# Changing a nanobody against a DUF4298 domain-containing protein

The target, a DUF4298 domain-containing protein: MDQPNLITLEENYKKFQKTQDNLFQALMEYKNSYSDFKEITKFYGSDEWFNLHENKINNPDLKILGEDTIYDLIISHSDLLGEMLALSTQMYKTI

The starting nanobody, numbered sequentially along its chain: ELQLVESGGGLVQAGGSLTVSCAASGFTDNIFVMGWSRQAPGKERELVAGISGLGVTKYADTVKGRFTISRDNAKNTLYLQMNSLKPEDTAMYYCARGKGFRRGRLSYYDYWGQGTQVTVSG

The two are predicted to dock like this:
Amino acid sequence: MDQPNLITLEENYKKFQKTQDNLFQALMEYKNSYSDFKEITKFYGSDEWFNLHENKINNPDLKILGEDTIYDLIISHSDLLGEMLALSTQMYKTI
Amino acid sequence: ELQLVESGGGLVQAGGSLTVSCAASGFTDNIFVMGWSRQAPGKERELVAGISGLGVTKYADTVKGRFTISRDNAKNTLYLQMNSLKPEDTAMYYCARGKGFRRGRLSYYDYWGQGTQVTVSG
């Protein structure tokens, strides 16, 4: 392999290391916020949410009182889990 | 310019099979989801199936096990293979695109084609 190709490979190595670090940071942030997600989903299923939703006019800036806002969050969480499982499977098959 | 063009619709007897396709142009990357929705006369549009850039799929309960969504990134083409067709599947079928990973709700899709008609006779 000539020196220009080795320089490109070195640059790709550094970029991949940074990509790994960024992914791990995002995983840690997601894990640290997961209790918030659980609290939000518990609120959505509660009588309190239903009562506050009916009084939304008094709290127009609270998106969590919207009819589909928390439901959309739950669905997007499920969609993201699918992506993570698919990528993890590909990584496992490569090693 | 982003364009989605559906084709392959037609008349099929109940129990039969049909594949509809969607040619996509104007996309500059592969970080997007694609999907199919349908609208029967007098009904609201509903999501049928979605597929991510990694190939992760989601299906409406009414079509699960009968329909298969797939994509060919080299050809920028989306497919919906429909088996065991029922009269209730009669609808205009629309190809869709959304950004990111979100594919499980109709509201996640922001570009639509003009549709292709599928008619299932009993």
């Amino acid at each position: 392999m000539d020196q220009p190709n080795l320089i490109t490979l070195e640059e790709n190595y550094k970029k991949f290391q940074k990509t790994q670090d960024n992914l791990f940071q995002a995983l840690m942030e997601y894990k640290n916020s997961y209790s918030d997600f659980k609290e939000i989903t518990k609120f959505y299923g509660s009588d309190e949410w239903f009562n506050l939703h009916e009084n939304k006019i008094n709290n127009p800036d609270l998106k969590i009182l919207g009819e589909d806002t928390i439901y959309d969050l739950i669905i997007s969480h499920s969609d993201l889990l699918g992506e993570m499982l698919a990528l993890s499977t590909q990584m496992y098959k490569t090693i | 310019e982003l364009q989605l063009v559906e084709s392959g619709g037609g008349l099929v007897q109940a129990g039969g099979s049909l594949t509809v396709s969607c040619a996509a142009s104007g996309f500059t990357d592969n970080i997007f989801v694609m999907g199919w929705s349908r609208q029967a006369p007098g009904k609201e549009r509903e999501l049928v199936a979605g597929i991510s850039g990694l190939g992760v799929t989601k299906y409406a309960d009414t079509v699960k096990g009968r329909f298969t969504i797939s994509r060919d990134n080299a050809k920028n083409t989306l497919y919906l293979q429909m088996n065991s067709l029922k009269p209730e599947d009669t609808a205009m079928y629309y190809c869709a695109r959304g950004k990111g990973f979100r594919r499980g709700r109709l509201s996640y899709y922001d570009y639509w084609g003009q549709g292709t008609q599928v008619t299932v006779s009993g």

All structures and effects on binding described here were computed, not measured.

1. The first round paired L54G with R105D, and predicted affinity fell. In the starting nanobody, Arg105 formed salt bridges with the target's Asp68 and Asp72 and lay against Tyr71 and Ile75, while Leu54 only grazed the surface. The variant could not be placed reliably. An aspartate facing two acidic residues would probably be repelled, although the glycine may also have contributed.

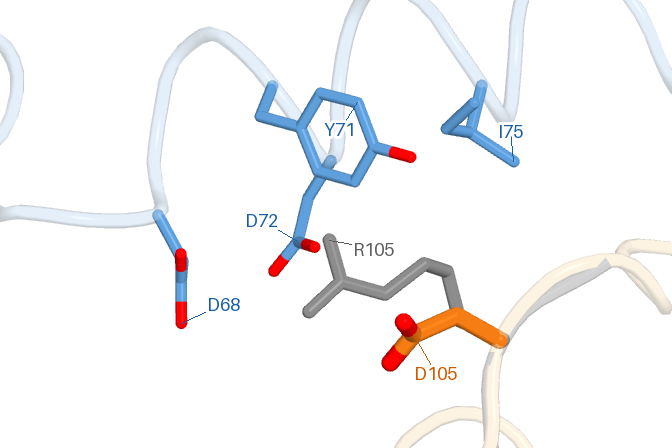
R105D laid onto the earlier pose, with the old side chain gray, the new one orange and target residues Asp68, Tyr71, Asp72 and Ile75 blue. Throughout, dashed lines are the polar contacts of just the one model drawn; only those that persist from model to model count as bonds in the text.

2. S52K and R102E, also made on the starting design, were expected to hurt. Ser52 had hydrogen-bonded to target Glu83 and Arg102 had rested on target Ser76, but the variant's binding position was uncertain. Lysine may have been too long for the serine's place, and glutamate brought negative charge toward an already acidic surface.

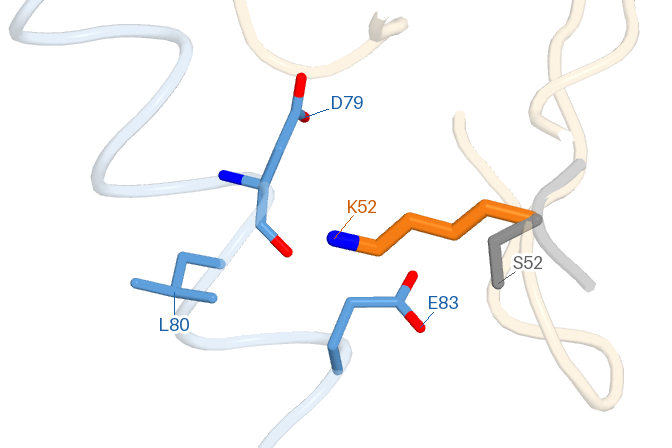
S52K overlaid on the earlier pose, with target Asp79, Leu80 and Glu83.

3. With G104S and S107R, predicted affinity rose, and this design became the running best. Ser104 kept glycine's backbone hydrogen bond to target Asp79 and added one from its side chain. Where Ser107 had made no lasting contact, Arg107 formed salt bridges with target Asp68 and Asp72 and leaned on the latter. Together these gains apparently outweighed the loss of a salt bridge between nanobody Lys58 and Asp79.

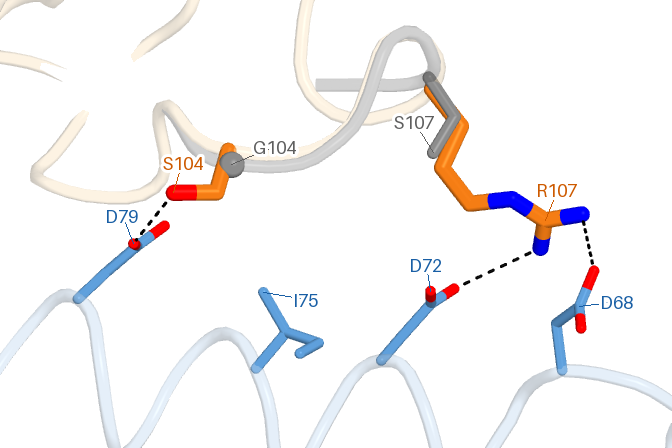
G104S and S107R with target Asp68, Asp72, Ile75 and Asp79.

4. Combining V56Y with S104G lowered predicted affinity sharply from the new running best. Val56 had sat against target Gly82 and Glu83, where a tyrosine ring may not have fitted, and restoring glycine removed the hydroxyl that bonded to target Asp79. No dependable pose emerged to show which mattered more.

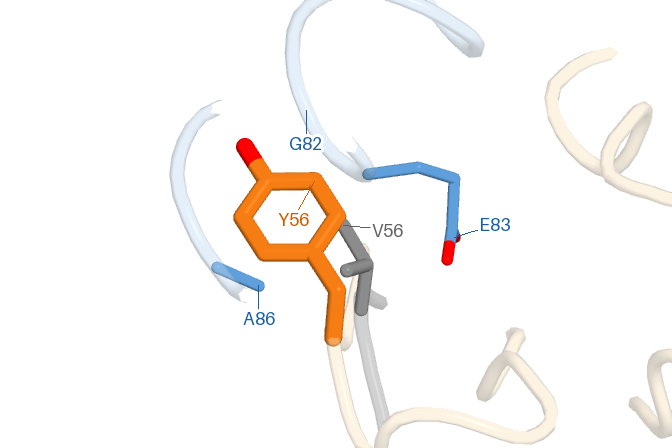
V56Y with target Gly82, Glu83 and Ala86.

5. Next came S104F and R105Y, a pair expected to hurt badly. The variant had no trustworthy placement, so the explanation rested on the old contacts. Phenylalanine could not supply serine's side-chain hydrogen bond to target Asp79, and tyrosine lacked the charge that had paired Arg105 with target Asp68 and Asp72. Aromatic bulk seemed a poor substitute for these polar interactions.

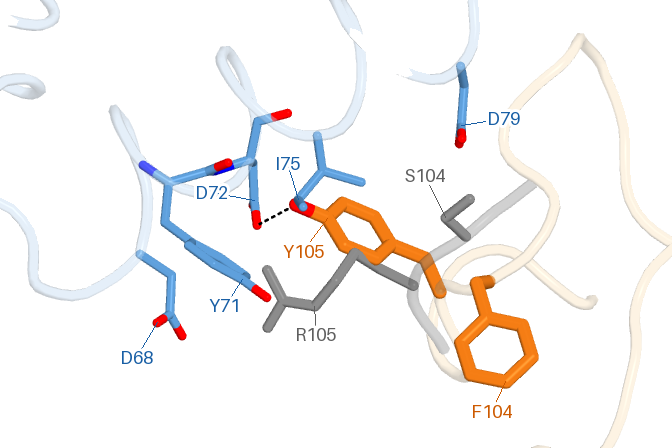
R105Y and S104F with target Asp68, Tyr71, Asp72, Ile75 and Asp79.

6. R102Q and Y108F raised predicted affinity, and both were carried forward. Gln102 stayed against target Ser76 and gained a hydrogen bond to it. Phe108 gave up tyrosine's hydrogen bond to the backbone of target Asp72, but its ring touched Asp72 and Ser76 as well as Ile75. Nanobody Arg107 lost its close packing with Asp72 while keeping the salt bridge. Either change could have driven the gain, but the result suggested that even an acidic target did not need every arginine.

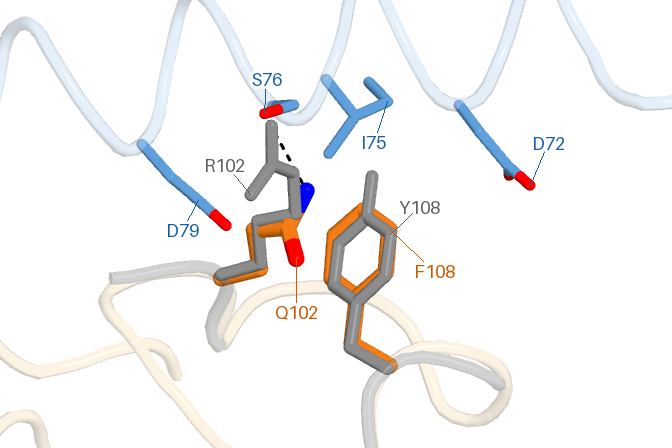
Y108F and R102Q with target Asp72, Ile75, Ser76 and Asp79.

7. After L54H and F101K, predicted affinity fell steeply. Phe101 had spread across target Ser76, Asp79, Leu80 and Glu83, and Leu54 had touched Glu83. The new side chains could not be located with confidence. Although lysine's charge might seem suited to this surface, its thin, flexible chain probably could not replace the broad face of the ring.

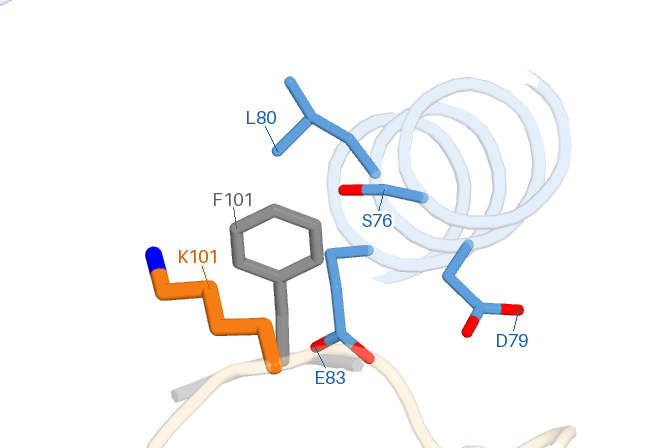
F101K superimposed on the earlier pose, with target Ser76, Asp79, Leu80 and Glu83.

8. R103L together with F108Y was expected to hurt considerably. Leu103 still touched target Asp79 and bonded to it through the nanobody backbone, but lost arginine's salt bridges to Asp79 and Glu83 and its hydrogen bond to the Asp79 backbone. Tyr108 traded packing on target Asp72 and Ser76 for hydrogen bonds to their backbones, and the contacts of nanobody Leu54 and Arg107 shifted. The missing charge was a likely cause, though it was not tested alone.

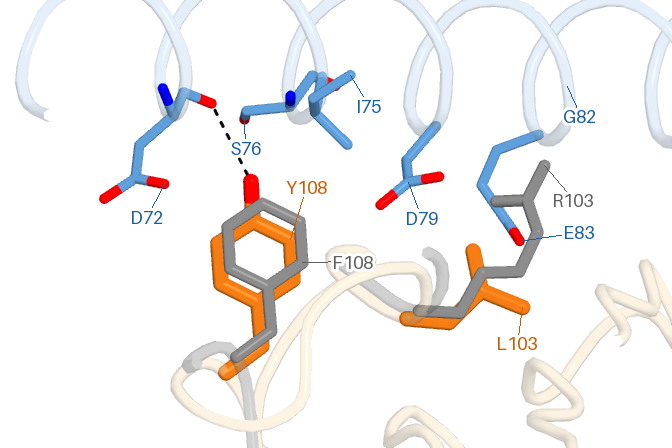
F108Y and R103L with target Asp72, Ile75, Ser76, Asp79, Gly82 and Glu83.

9. This round introduced R103Y and R107S, and predicted affinity dropped far below the running best. Tyr103 kept its backbone bond and packing with target Asp79 but formed no salt bridges. Ser107 merely brushed target Asp72, where arginine had paired with both Asp68 and Asp72. Nanobody Leu54 and Val56 also lost contacts, suggesting that the disturbance spread from CDR3 to CDR2.

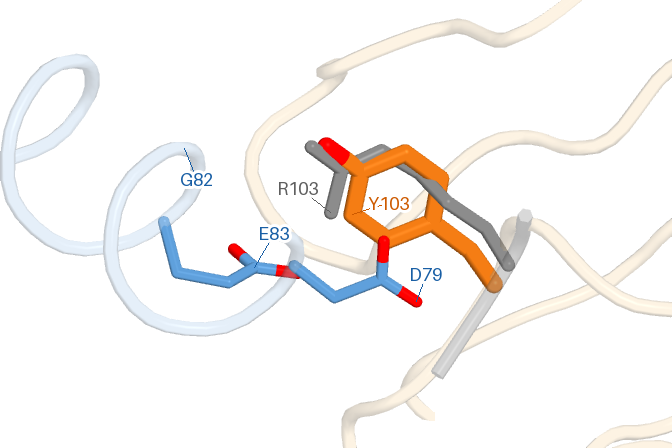
R103Y with target Asp79, Gly82 and Glu83.

10. Pairing R103V with R107S also brought a large fall in predicted affinity. Val103 retained only its backbone hydrogen bond to target Asp79, Ser107 hardly reached target Asp72, and nanobody Val56 slipped off target Gly82. A small branched residue and a large aromatic one had now fared similarly alongside Ser107, which pointed to the lost arginines more than to the replacement's size.

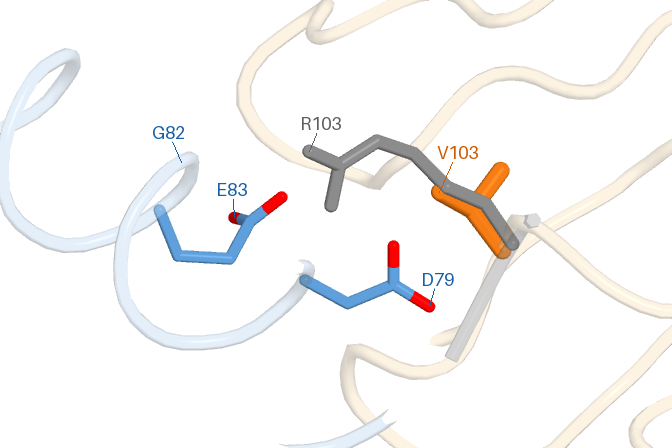
R103V with target Asp79, Gly82 and Glu83.

11. S52D and R105I were expected to hurt severely, and no convincing binding position was found. Aspartate put a negative charge where Ser52 had bonded to target Glu83, plausibly causing repulsion. Isoleucine might have preserved some contact with target Tyr71 and Ile75, but could not replace arginine's salt bridges to Asp68 and Asp72.

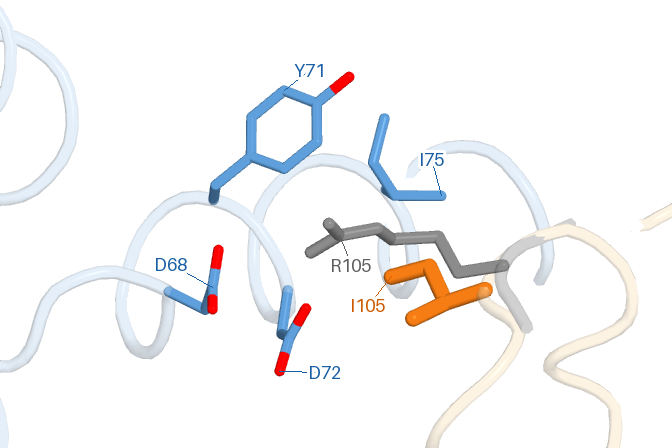
R105I laid onto the earlier pose, with target Asp68, Tyr71, Asp72 and Ile75.

12. When F101I was combined with S104K, predicted affinity fell a long way. The complex was too uncertain to assign new contacts. Isoleucine is hydrophobic but lacks the flat ring that had covered target Leu80 and its neighbours. Lysine could in principle pair with target Asp79, yet may have been too long for a spot where serine already reached it.

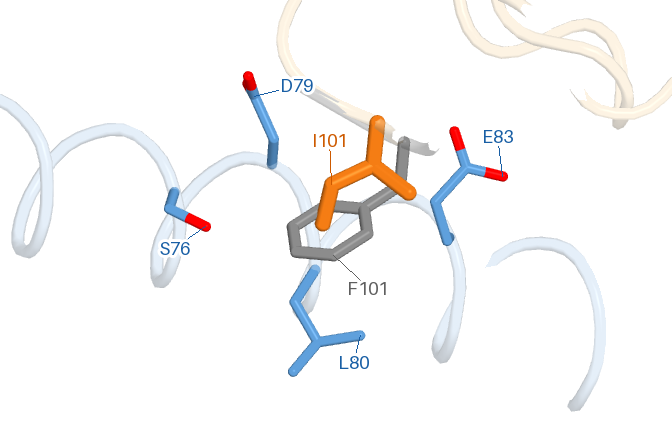
F101I with target Ser76, Asp79, Leu80 and Glu83.

13. Q102K and R105F lowered predicted affinity. Phe105 preserved the packing against target Tyr71 and Ile75 without the salt bridges to Asp68 and Asp72. Lys102 still touched target Ser76 but no longer hydrogen-bonded to it, and nanobody Phe108 lost contact with that serine. Since net charge was unchanged, the placement of charges and hydrogen bonds appeared to matter.

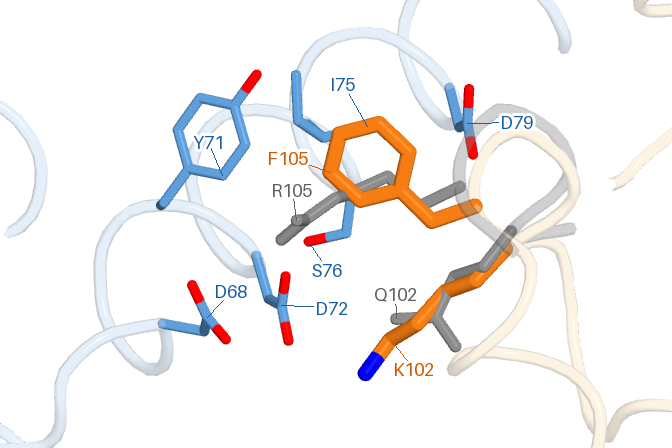
R105F and Q102K with target Asp68, Tyr71, Asp72, Ile75, Ser76 and Asp79.

14. The changes F101M and S104G were expected to hurt greatly, and left the nanobody without a credible pose. Flexible methionine may have covered the target helix around Leu80 less well than phenylalanine did. Glycine gave up the side-chain bond to target Asp79 and may also have loosened the loop, so the blame could not be assigned to one position.

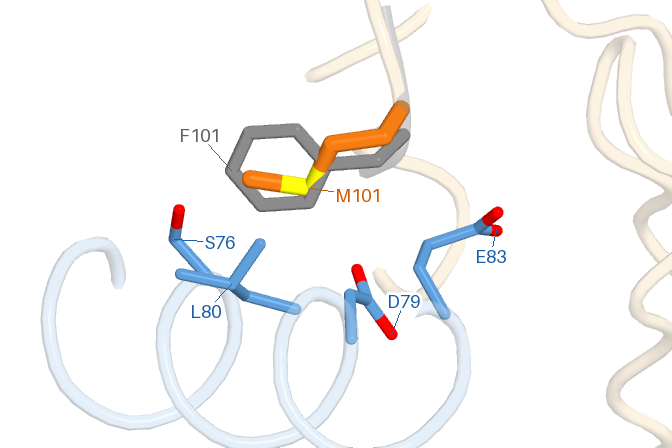
F101M with target Ser76, Asp79, Leu80 and Glu83.

15. With F101S and F108L in place, predicted affinity fell sharply. Ser101 touched only target Glu83, losing phenylalanine's contacts with Ser76, Asp79 and Leu80. Leu108 kept target Asp72 but missed Ile75 and Ser76. Elsewhere in the nanobody, Val56 left target Gly82 and Arg107 regained packing with Asp72. The smaller side chains seemed unable to cover the surface that the rings had occupied.

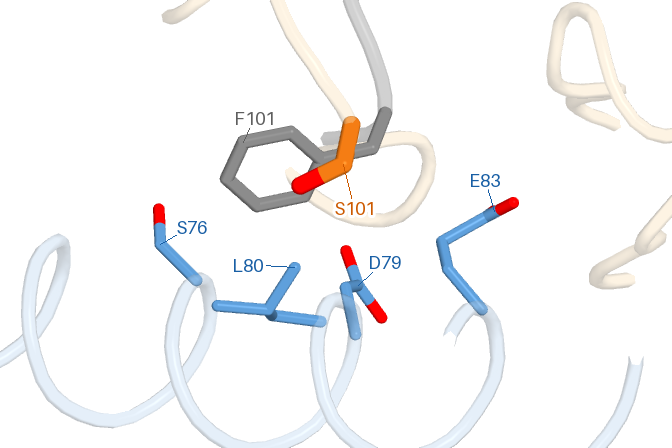
F101S with target Ser76, Asp79, Leu80 and Glu83.

16. V33A and L54Q were expected to help, and both entered the running best. Whereas Leu54 had simply rested on target Glu83, Gln54 hydrogen-bonded to its side chain and backbone and touched Ala86. Nanobody Arg107 gained packing with target Asp72, while Phe101 lost contact with target Ser76. The glutamine's bonds offered a plausible reason for the gain. Nanobody position 33 had no stable contact before or after, so contacts could not explain any part it played.

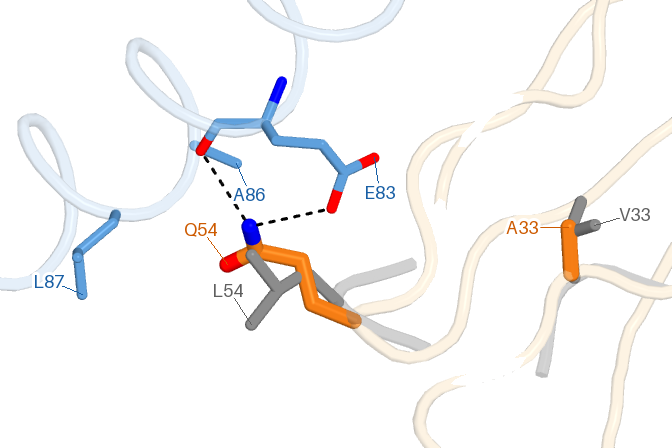
L54Q and V33A with target Glu83, Ala86 and Leu87.

17. On that background, R103V and F108Y made predicted affinity fall. Valine kept its backbone bond to target Asp79 but lost arginine's other contacts there, along with the salt bridge to target Glu83. Tyr108 again bonded to the backbones of target Asp72 and Ser76 and packed only against Ile75. Nanobody Arg107 was retained, strengthening the inference that Arg103 mattered in its own right, though the tyrosine may have shared the cost.

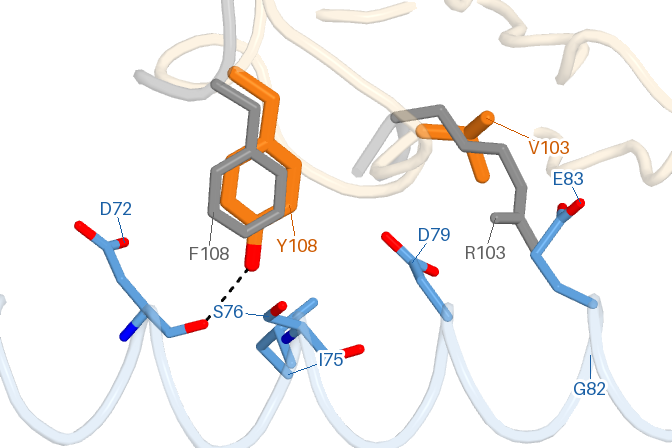
F108Y and R103V with target Asp72, Ile75, Ser76, Asp79, Gly82 and Glu83.

18. F101K with S104N was expected to hurt substantially, and the binding geometry remained unresolved. Lysine again replaced the ring that lay on target Asp79, Leu80 and Glu83. Asparagine can form hydrogen bonds, but its greater size may not have suited the close approach of Ser104 to Asp79.

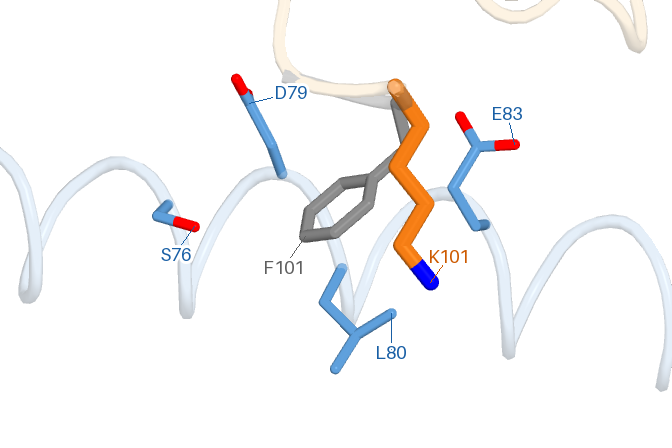
F101K overlaid on the earlier pose, with target Ser76, Asp79, Leu80 and Glu83.

The overall best design came from round 16 and carried V33A, L54Q, R102Q, G104S, S107R and Y108F. Its predicted affinity was far above that of the starting nanobody, and its interface was modelled with moderate confidence.

Its sequence: ELQLVESGGGLVQAGGSLTVSCAASGFTDNIFAMGWSRQAPGKERELVAGISGQGVTKYADTVKGRFTISRDNAKNTLYLQMNSLKPEDTAMYYCARGKGFQRSRLRFYDYWGQGTQVTVSG

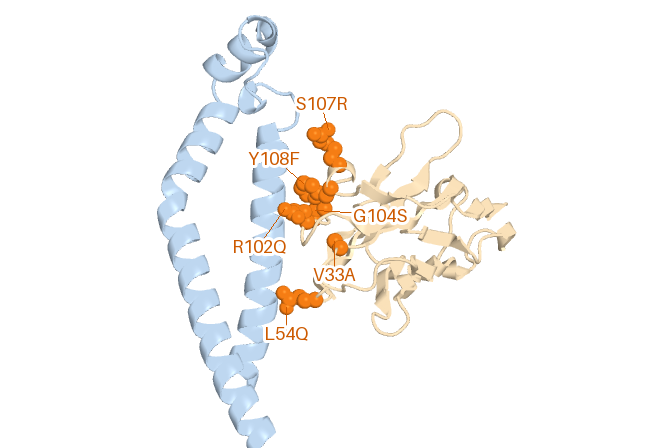
The whole final complex, with the target pale blue, the nanobody pale orange and side chains that differ from the start as orange spheres.

Against this acidic, largely helical site, the predictions favored a CDR3 combining well-placed arginines with aromatic packing. Arg103 paired with target Glu83 and held Asp79, while Arg105 and Arg107 engaged target Asp68 and Asp72. Phenylalanine was preferred at 101, over target Leu80, and at 108, over target Ile75. Neutral hydrogen-bonding side chains completed the fit: Gln102 for target Ser76, a small Ser104 for Asp79, and Ser52 and Gln54 in CDR2 for Glu83, beside a compact Val56.

The predictions argued against removing those arginines, replacing the phenylalanines with smaller or more flexible residues, adding bulk at nanobody positions 52, 56 or 104, and placing acidic residues at 52, 102 or 105. Extra positive charge was not enough, since every variant with a new lysine had lower predicted affinity. Because all changes came in pairs, these preferences for individual positions remained inferences.